# Design review: a minibinder against ester cyclase

Target, ester cyclase: MSTTAEENKRIVRRIRDEVEEQGDLESVDEIFAADVVVHTPMGEFRGREAIKEMYQSDNEAFSDSTETIHDVVADDDTVAIRMTERGTHDGEFLGMEPTGREYEIQTTAFLHLDDGKVTEWWIQPDTLGFFRQLGVDPEEISEAVPAADD

Starting binder: MDEAKAVVVAVLFRAMQTGDWAARIKIAEDALEQYADNPKIQKRIKKQLKFFKRIKKANDDDDDDDD

Structure prediction before any mutation:
């Protein structure tokens, strides 16, 4: 096998330590495979450039971002992680003006690794909690603005 | 919550329910048409649309360098 569970855990922790907390987007090229796919509630991000665009958008919108890792389980090709994400919405987020509100949400993820690089990543944040903490309720708003199916 | 914020969030929520970035672009474009006479909504949705288009282009270029 090309990497160990402990090696895979260290590689995944580099995402938090280098990319997210230090803002080192060049680490994306070392951590992620060239053909990586990240699955988020917002959509799929394919390849290193799309991941960098994702982080650039997040960095514009949120400050003081931290991730507290609670559980990490791994084998020779998979890492599962449970964490708390925190931050402050003090910049523009996809057309939403800054609310100044803080968020604190639970997030889980599965990551696949091959030859020491992340090849696929499924991340599931508490999206409803996130919007509610920022002062919106997507379910209530969606009911008030009908879908385009009339 | 003001109307422009509500529309922006509604577009994001609907975009999260679709399967691809082309559909998300269509949703944002439809919102621009629906609210053509509202400058605050126009400005905000155009920012969403710019992001959606950047990601779609990046995804489409994933396995190719530019020619």
């Amino acid at each position: 096998m090309s990497t160990t569970a402990e090696e895979n855990k260290r590689i995944v922790r580099r995402i938090r330590d280098e990319v997210e907390e230090q803002g080192d987007l060049e680490s994306v090229d070392e951590i992620f495979a060239a053909d990586v796919v990240v699955h988020t509630p917002m959509g799929e991000f394919r390849g290193r450039e799309a991941i960098k665009e994702m982080y650039q958008s997040d960095n514009e919108a949120f400050s003081d971002s931290t991730e507290t890792i609670h559980d990490v389980v791994a084998d020779d090709d998979t890492v599962a992680i449970r964490m708390t994400e925190r931050g402050t919405h003090d910049g523009e987020f996809l057309g939403m003006e800054p609310t100044g509100r803080e968020y604190e949400i639970q997030t889980t993820a599965f990551l696949h690794l091959d030859d020491g690089k992340v090849t696929e990543w499924w991340i599931q944040p508490d999206t409803l909690g996130f919007f509610r903490q920022l002062g919106v309720d997507p379910e209530e708003i969606s009911e008030a603005v009908p879908a385009a199916d009339d | 919550m003001d109307e422009a914020k509500a529309v922006v969030v509604a577009v994001l929520f609907r975009a999260m329910q679709t399967g691809d970035w082309a559909a998300r672009i269509k949703i944002a474009e439809d919102a621009l048409e629906q609210y053509a006479d509202n400058p605050k909504i126009q400005k905000r949705i155009k920012k969403q649309l710019k992001f959606f288009k950047r990601i779609k282009k990046a995804n489409d270029d994933d396995d190719d360098d530019d020619d």

None of these binders has been made or assayed; all structures and binding effects are predictions.

## 1. Q48S/R54H

Both swaps are in binder helix 3. Q48 lies against target L94 and hydrogen-bonds to its backbone, while R54 forms a salt bridge with target E53.

Computed binding goes down. S48 keeps the hydrogen bond but loses the packing, and H54 meets E53 with a hydrogen bond and packing instead of a salt bridge. Less coverage of L94 or weaker charge pairing could each explain the decline.

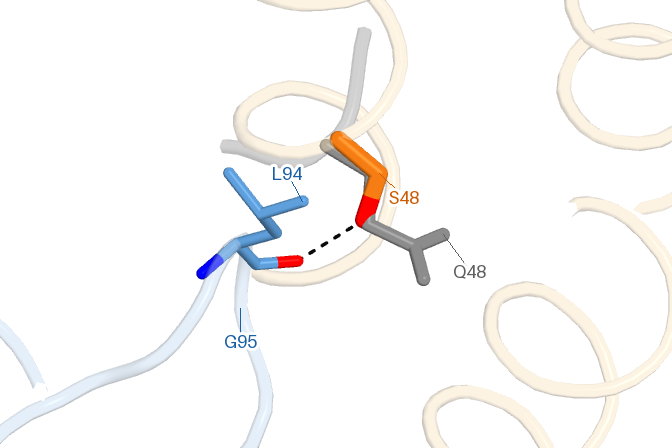
Q48S beside target L94 and G95, with the old side chain gray, the new one orange and target residues blue. Dashes in these pictures mark polar contacts in a single prediction; the description keeps to bonds found in a majority of the models.

## 2. Y35F/F51V

Binder Y35, in helix 2, has no steady target contact. F51, in helix 3, rests against target F45, S57 and L94.

The pair sends computed binding down. The model cannot place this variant reliably, so its contacts are unknown. Valine is probably too short to fill the ring's space, though its effect is not separated from that of Y35F.

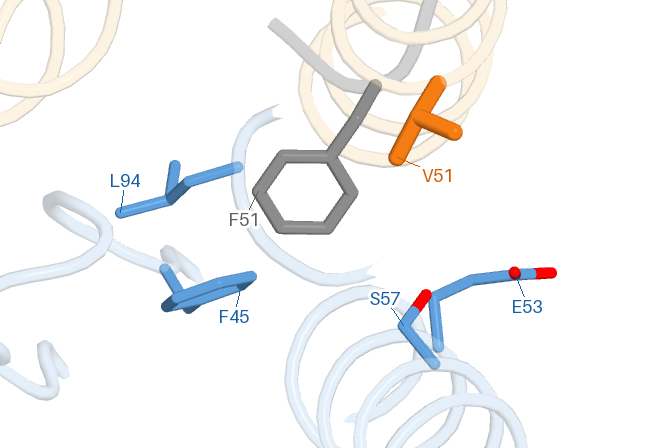
F51V among target F45, E53, S57 and L94.

## 3. V9I/K47Y

In binder helix 1, V9 touches target M96, V136 and I141. In helix 3, K47 lies along target E92 and forms a salt bridge with it.

Computed binding holds about level, and the start remains the running best. I9 retains only V136, and Y47 rests on E92 without the salt bridge. That charge pair appears dispensable here.

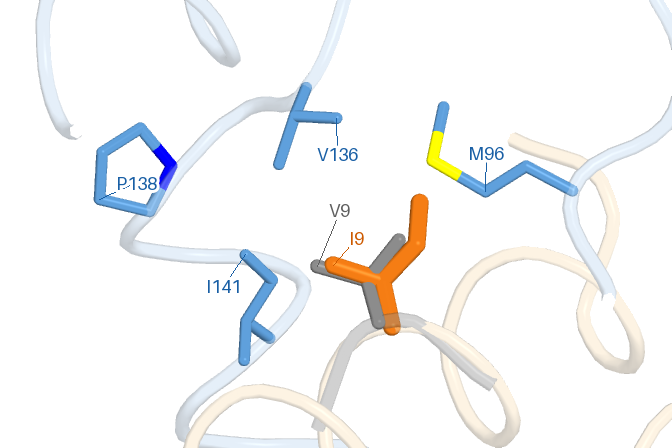
V9I with target M96, V136, P138 and I141.

## 4. V9I/D62M

The same swap at binder V9, which contacts target M96, V136 and I141, comes with one late in helix 3, where D62 leans on target R46.

There is little change in computed binding, and neither swap is kept. This time I9 preserves valine's partners, while M62 reaches target D35, R46 and G47. Contacts fall away elsewhere, including binder M16 with target T127, which may offset methionine's wider reach.

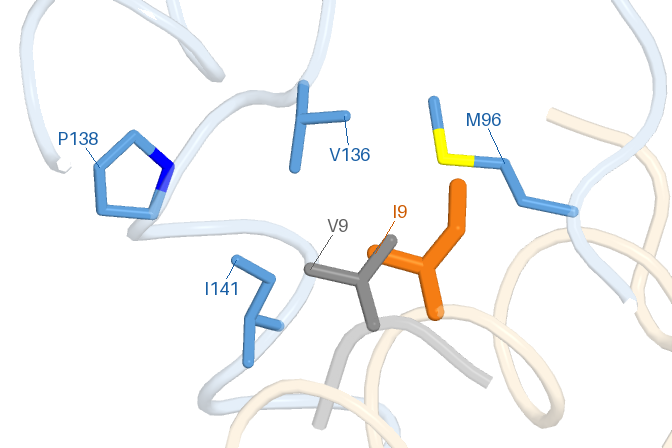
V9I near target M96, V136, P138 and I141.

## 5. K47E/D62R

These swaps reverse two charges on binder helix 3: K47, the salt-bridge partner of target E92, and D62, which touches target R46.

Computed binding stays about the same, so the running best stands. E47 sits against the like-charged E92, and R62 against target R46 and G47. Repulsion might be expected at both sites; perhaps water and side-chain flexibility soften it.

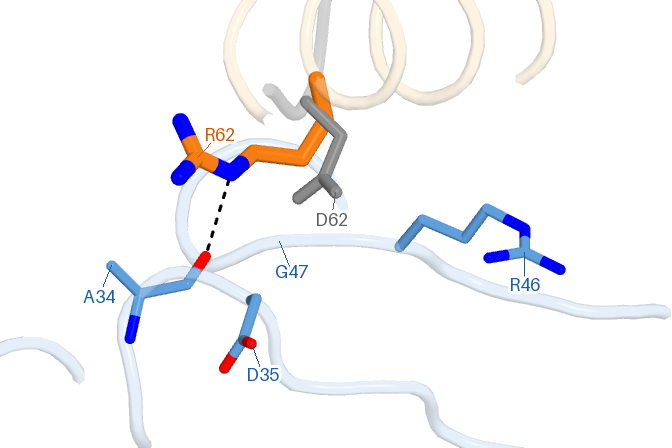
D62R beside target A34, D35, R46 and G47.

## 6. F51Q/R54E

Binder F51 contacts target F45, S57 and L94. About a turn further along helix 3, R54 pairs with target E53.

Computed binding goes down sharply, and no dependable bound arrangement emerges. Glutamine puts a polar amide where a ring met hydrophobic side chains, while glutamate could repel E53. Both are plausible costs, and their shares are unknown.

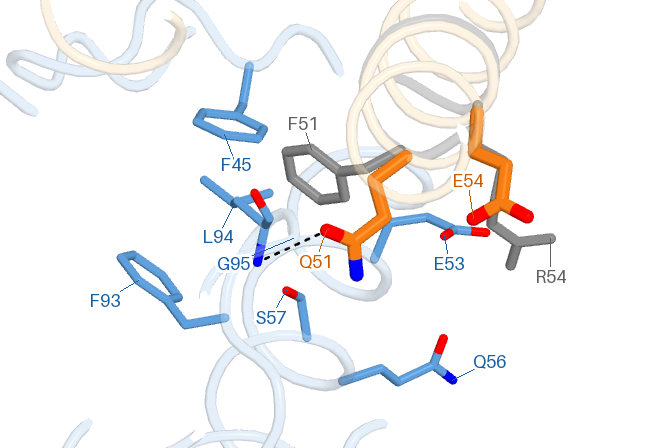
F51Q/R54E with target F45, E53, Q56, S57, F93, L94 and G95.

## 7. R44Q/A58G

On binder helix 3, R44 touches target G95 and forms a salt bridge with target E97. A58 fits against target E49 and A50.

Here computed binding goes down. Q44 only grazes G95 and E97, and G58 loses alanine's partners, merely brushing target R46. The missing charge or the missing methyl group could be responsible, and glycine also tends to destabilize helices.

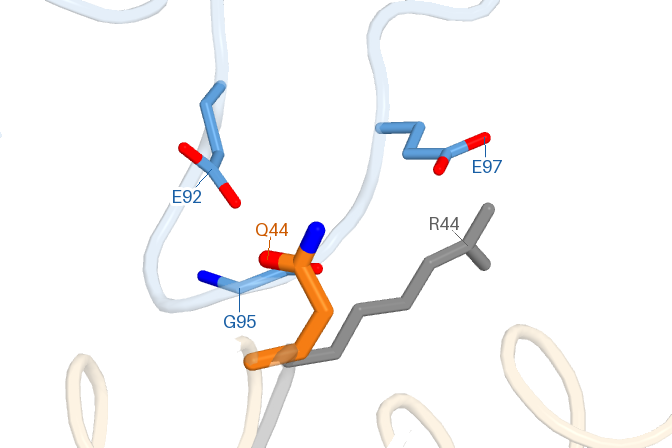
R44Q near target E92, G95 and E97.

## 8. R44Q/N59Y

Binder R44, which meets target G95 and pairs with E97, now changes along with N59. This helix 3 asparagine touches target F45 and R46 and hydrogen-bonds to the backbone of E44 and R46.

Computed binding goes down relative to the start. Q44 keeps its packing and hydrogen-bonds to E97, without the salt bridge. Y59 touches and hydrogen-bonds to R46 but loses the backbone bonds, which probably need a compact amide. Since R44Q appears in both this decline and the last, it may contribute too.

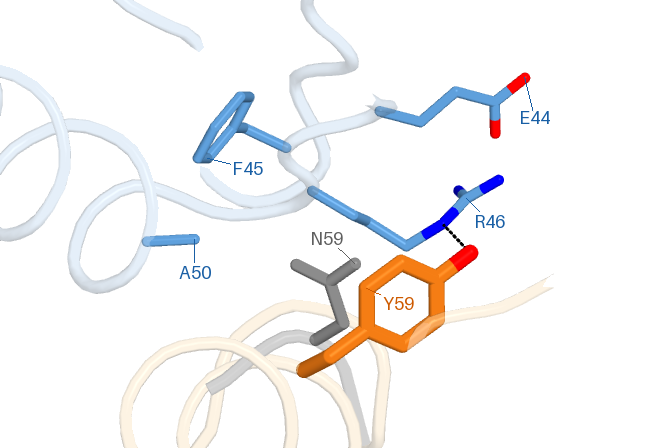
N59Y beside target E44, F45, R46 and A50.

## 9. Q48L/D62A

In binder helix 3, Q48 touches target L94 and bonds to its backbone, while D62 rests against target R46.

Computed binding goes up, and this variant becomes the running best. L48 gives up the hydrogen bond but stays against L94, and A62 still touches R46. Step 1 kept that bond, lost the packing and fared worse, which suggests that nonpolar contact matters more at binder position 48. A contribution from D62A remains possible.

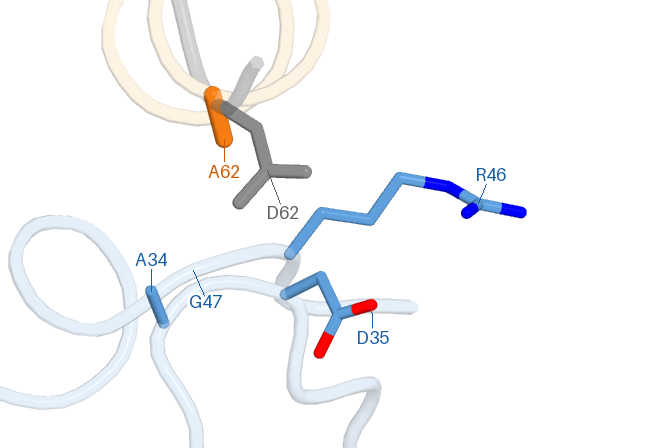
D62A with target A34, D35, R46 and G47.

## 10. E3K/V9L

Both positions are in binder helix 1. E3 has no lasting target partner, whereas V9 meets target M96, V136 and I141.

Against the new running best, computed binding is essentially unchanged, and the swaps are dropped. K3 also finds no steady partner, and L9 touches the same residues as valine. This hydrophobic patch seems to accept several branched nonpolar side chains.

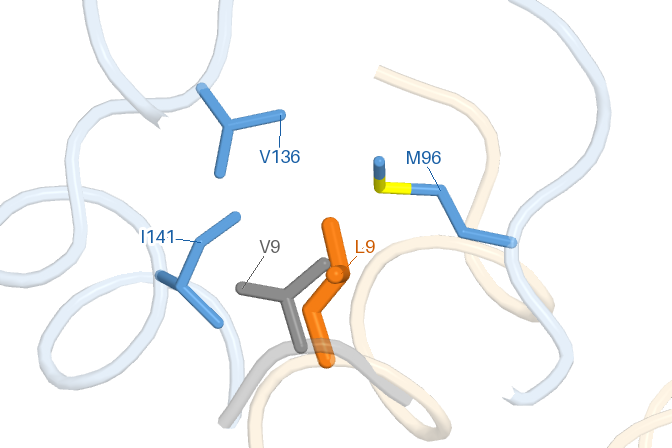
V9L among target M96, V136 and I141.

## 11. E3K/K50R

Neither binder E3, in helix 1, nor K50, in helix 3, is in steady contact with the target.

Computed binding barely moves, leaving the running best in place. K3 and R50 likewise stay out of the interface, which probably explains the lack of effect.

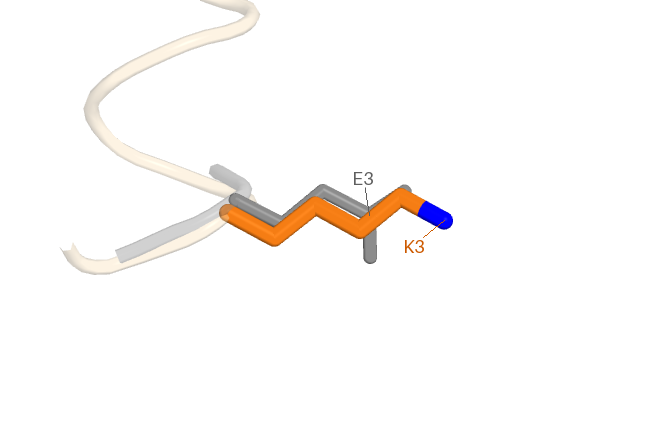
E3K on the binder, with no target residue close enough to draw.

## 12. W21F/R54H

Binder W21, in helix 2, spreads across target M42, G43, E44 and F45 and hydrogen-bonds to the E44 backbone. In the running best, R54 of helix 3 lies against target E53.

With these swaps, computed binding goes down. F21 retains only G43, and H54 hardly reaches E53. Phenylalanine lacks both the breadth of tryptophan and its ring NH, a likely cost on this stretch of target backbone. R54H was also part of the decline in step 1, so W21F cannot take all the blame.

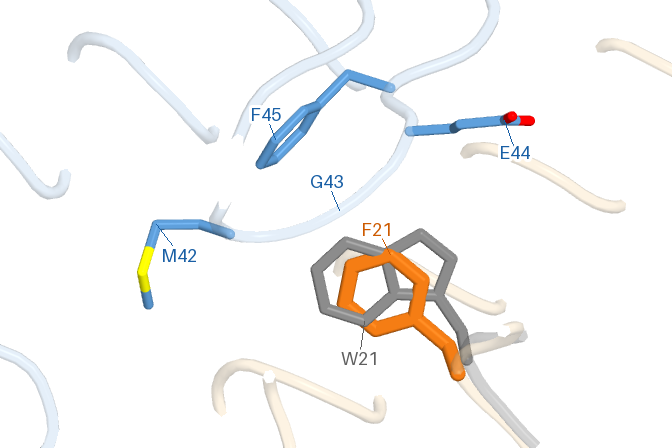
W21F beside target M42, G43, E44 and F45.

## 13. F51I/D63W

Binder F51 sits against target F45, S57 and L94. D63, further along helix 3, only skims target R46.

Computed binding goes down steeply. The predicted placement is too uncertain to give contacts, and a bulky W63 may carry its own penalty. Still, variants with valine, glutamine and isoleucine at position 51 have all lost a reliable pose, suggesting that this site needs the ring's size or flat shape as well as its hydrophobicity.

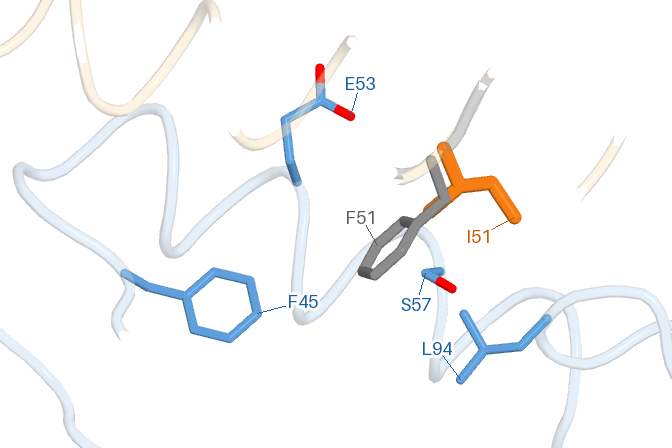
F51I among target F45, E53, S57 and L94.

## 14. M1F/I55S

M1, at the binder's N-terminus, touches target V136. I55, in helix 3, nestles against target F45 and E53.

Computed binding goes down by a large margin. F1 contacts target E140 instead of V136, and S55 has only a faint touch with F45. A small polar serine probably leaves that aromatic ring poorly covered, although the altered N-terminus could also matter.

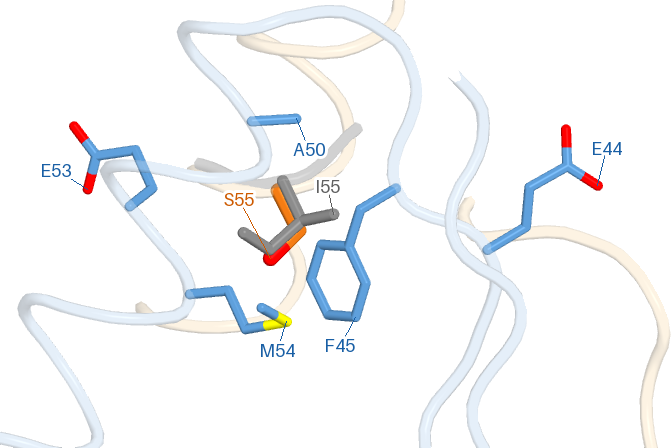
I55S with target E44, F45, A50, E53 and M54.

## 15. K5Q/V9L

In binder helix 1, K5 makes only glancing contact with target M96, T99, L134, G135 and V136. V9 rests on target M96, V136 and I141.

The pair takes computed binding up, and both swaps join the running best. Q5 settles against target M96 and E97 and hydrogen-bonds to the E97 backbone. L9 keeps valine's partners, and binder F13 gains contact with V136. Because V9L brought no gain alongside E3K in step 10, the new backbone bond is the likelier cause, though the swaps may cooperate.

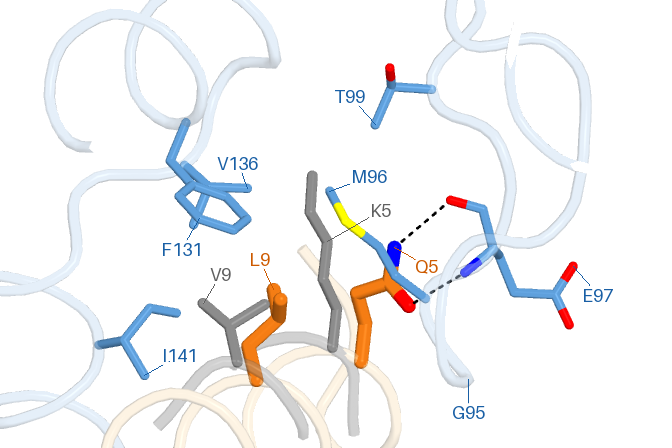
K5Q/V9L near target G95, M96, E97, T99, F131, V136 and I141.

## 16. E3K/R24K

Binder E3, in helix 1, has no stable contact. R24, in helix 2, hydrogen-bonds to the backbone of target M42.

Computed binding goes up, making this the running best. K3 remains without a partner, and K24 keeps the M42 bond. Elsewhere, binder V7 now touches target V145, and binder L12 touches target F131. The unchanged outcomes with E3K in steps 10 and 11 point toward R24K or the combination, but contacts at the swapped positions do not explain the gain.

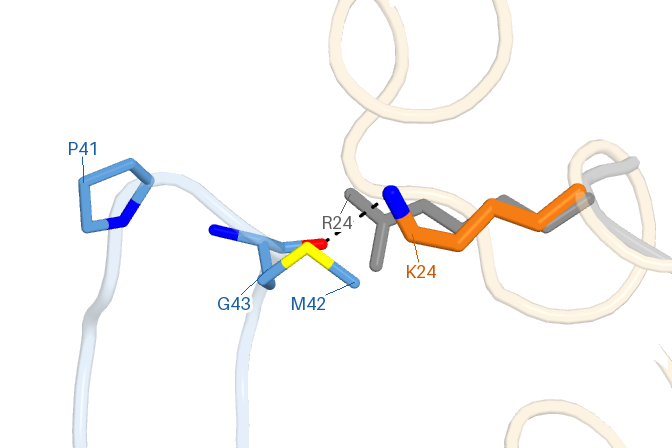
R24K beside target P41, M42 and G43.

## 17. Q34E/Y35F

These residues are neighbors in binder helix 2. Q34 brushes target P146, and Y35 now hydrogen-bonds to the backbone of target A144.

Computed binding remains about where it was, and neither swap is carried forward. E34 grazes target D150, while F35, lacking the hydroxyl, has no steady contact. The A144 bond appears to add little.

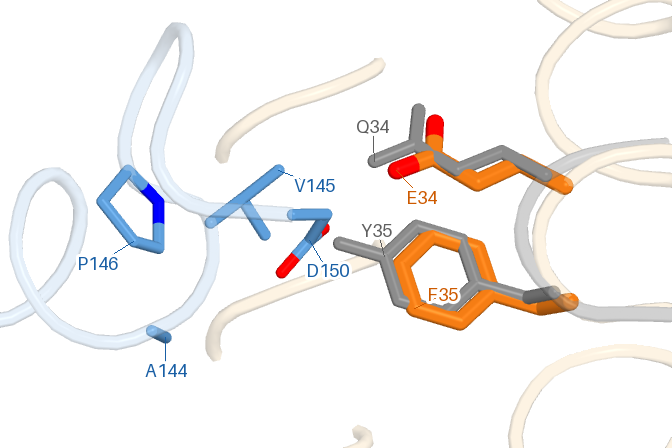
Q34E/Y35F with target A144, V145, P146 and D150.

## The final design

The overall best comes from step 16 and carries E3K/K5Q/V9L/R24K/Q48L/D62A. Computed binding goes up greatly from the start, and the interface is predicted with confidence.

Final binder: MDKAQAVVLAVLFRAMQTGDWAAKIKIAEDALEQYADNPKIQKRIKKLLKFFKRIKKANDDADDDDD

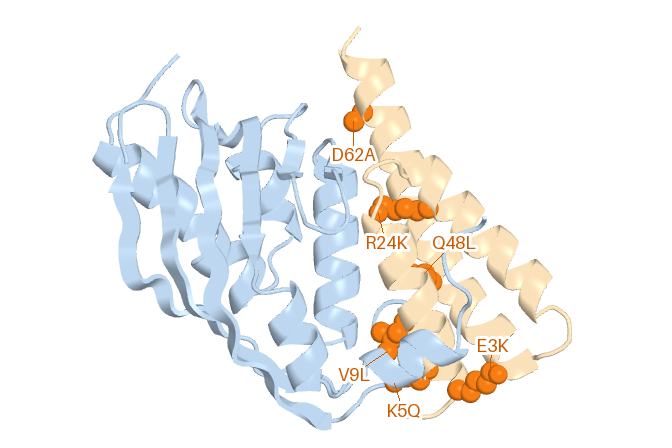
The whole final complex, with the target pale blue, the binder pale orange and side chains that differ from the start as orange spheres.

## What this target wants

The predictions favor a hydrophobic face on binder helix 3 over target F45 and L94: an aromatic F51, flanked by nonpolar L48 and I55. On helix 1, position 9 accepts valine, isoleucine or leucine against target M96 and V136.

Around this core, they favor side chains that hydrogen-bond to the target's backbone. These are the broad ring of binder W21 at target E44, the compact amide of N59 at E44 and R46, Q5 at E97, and K24 at M42. Arginines at binder positions 44 and 54, facing target E97 and E53, look worth keeping, as does alanine at 58. Binder positions 3, 34, 35, 47, 50 and 62 appear more tolerant.

The predictions argue most strongly against replacing the binder's ring at 51 or making 55 small and polar. They also disfavor shrinking W21, putting tyrosine at 59 or glycine at 58, and removing the positive charge at 44 or 54. All swaps came in pairs, so each single-position preference is an inference.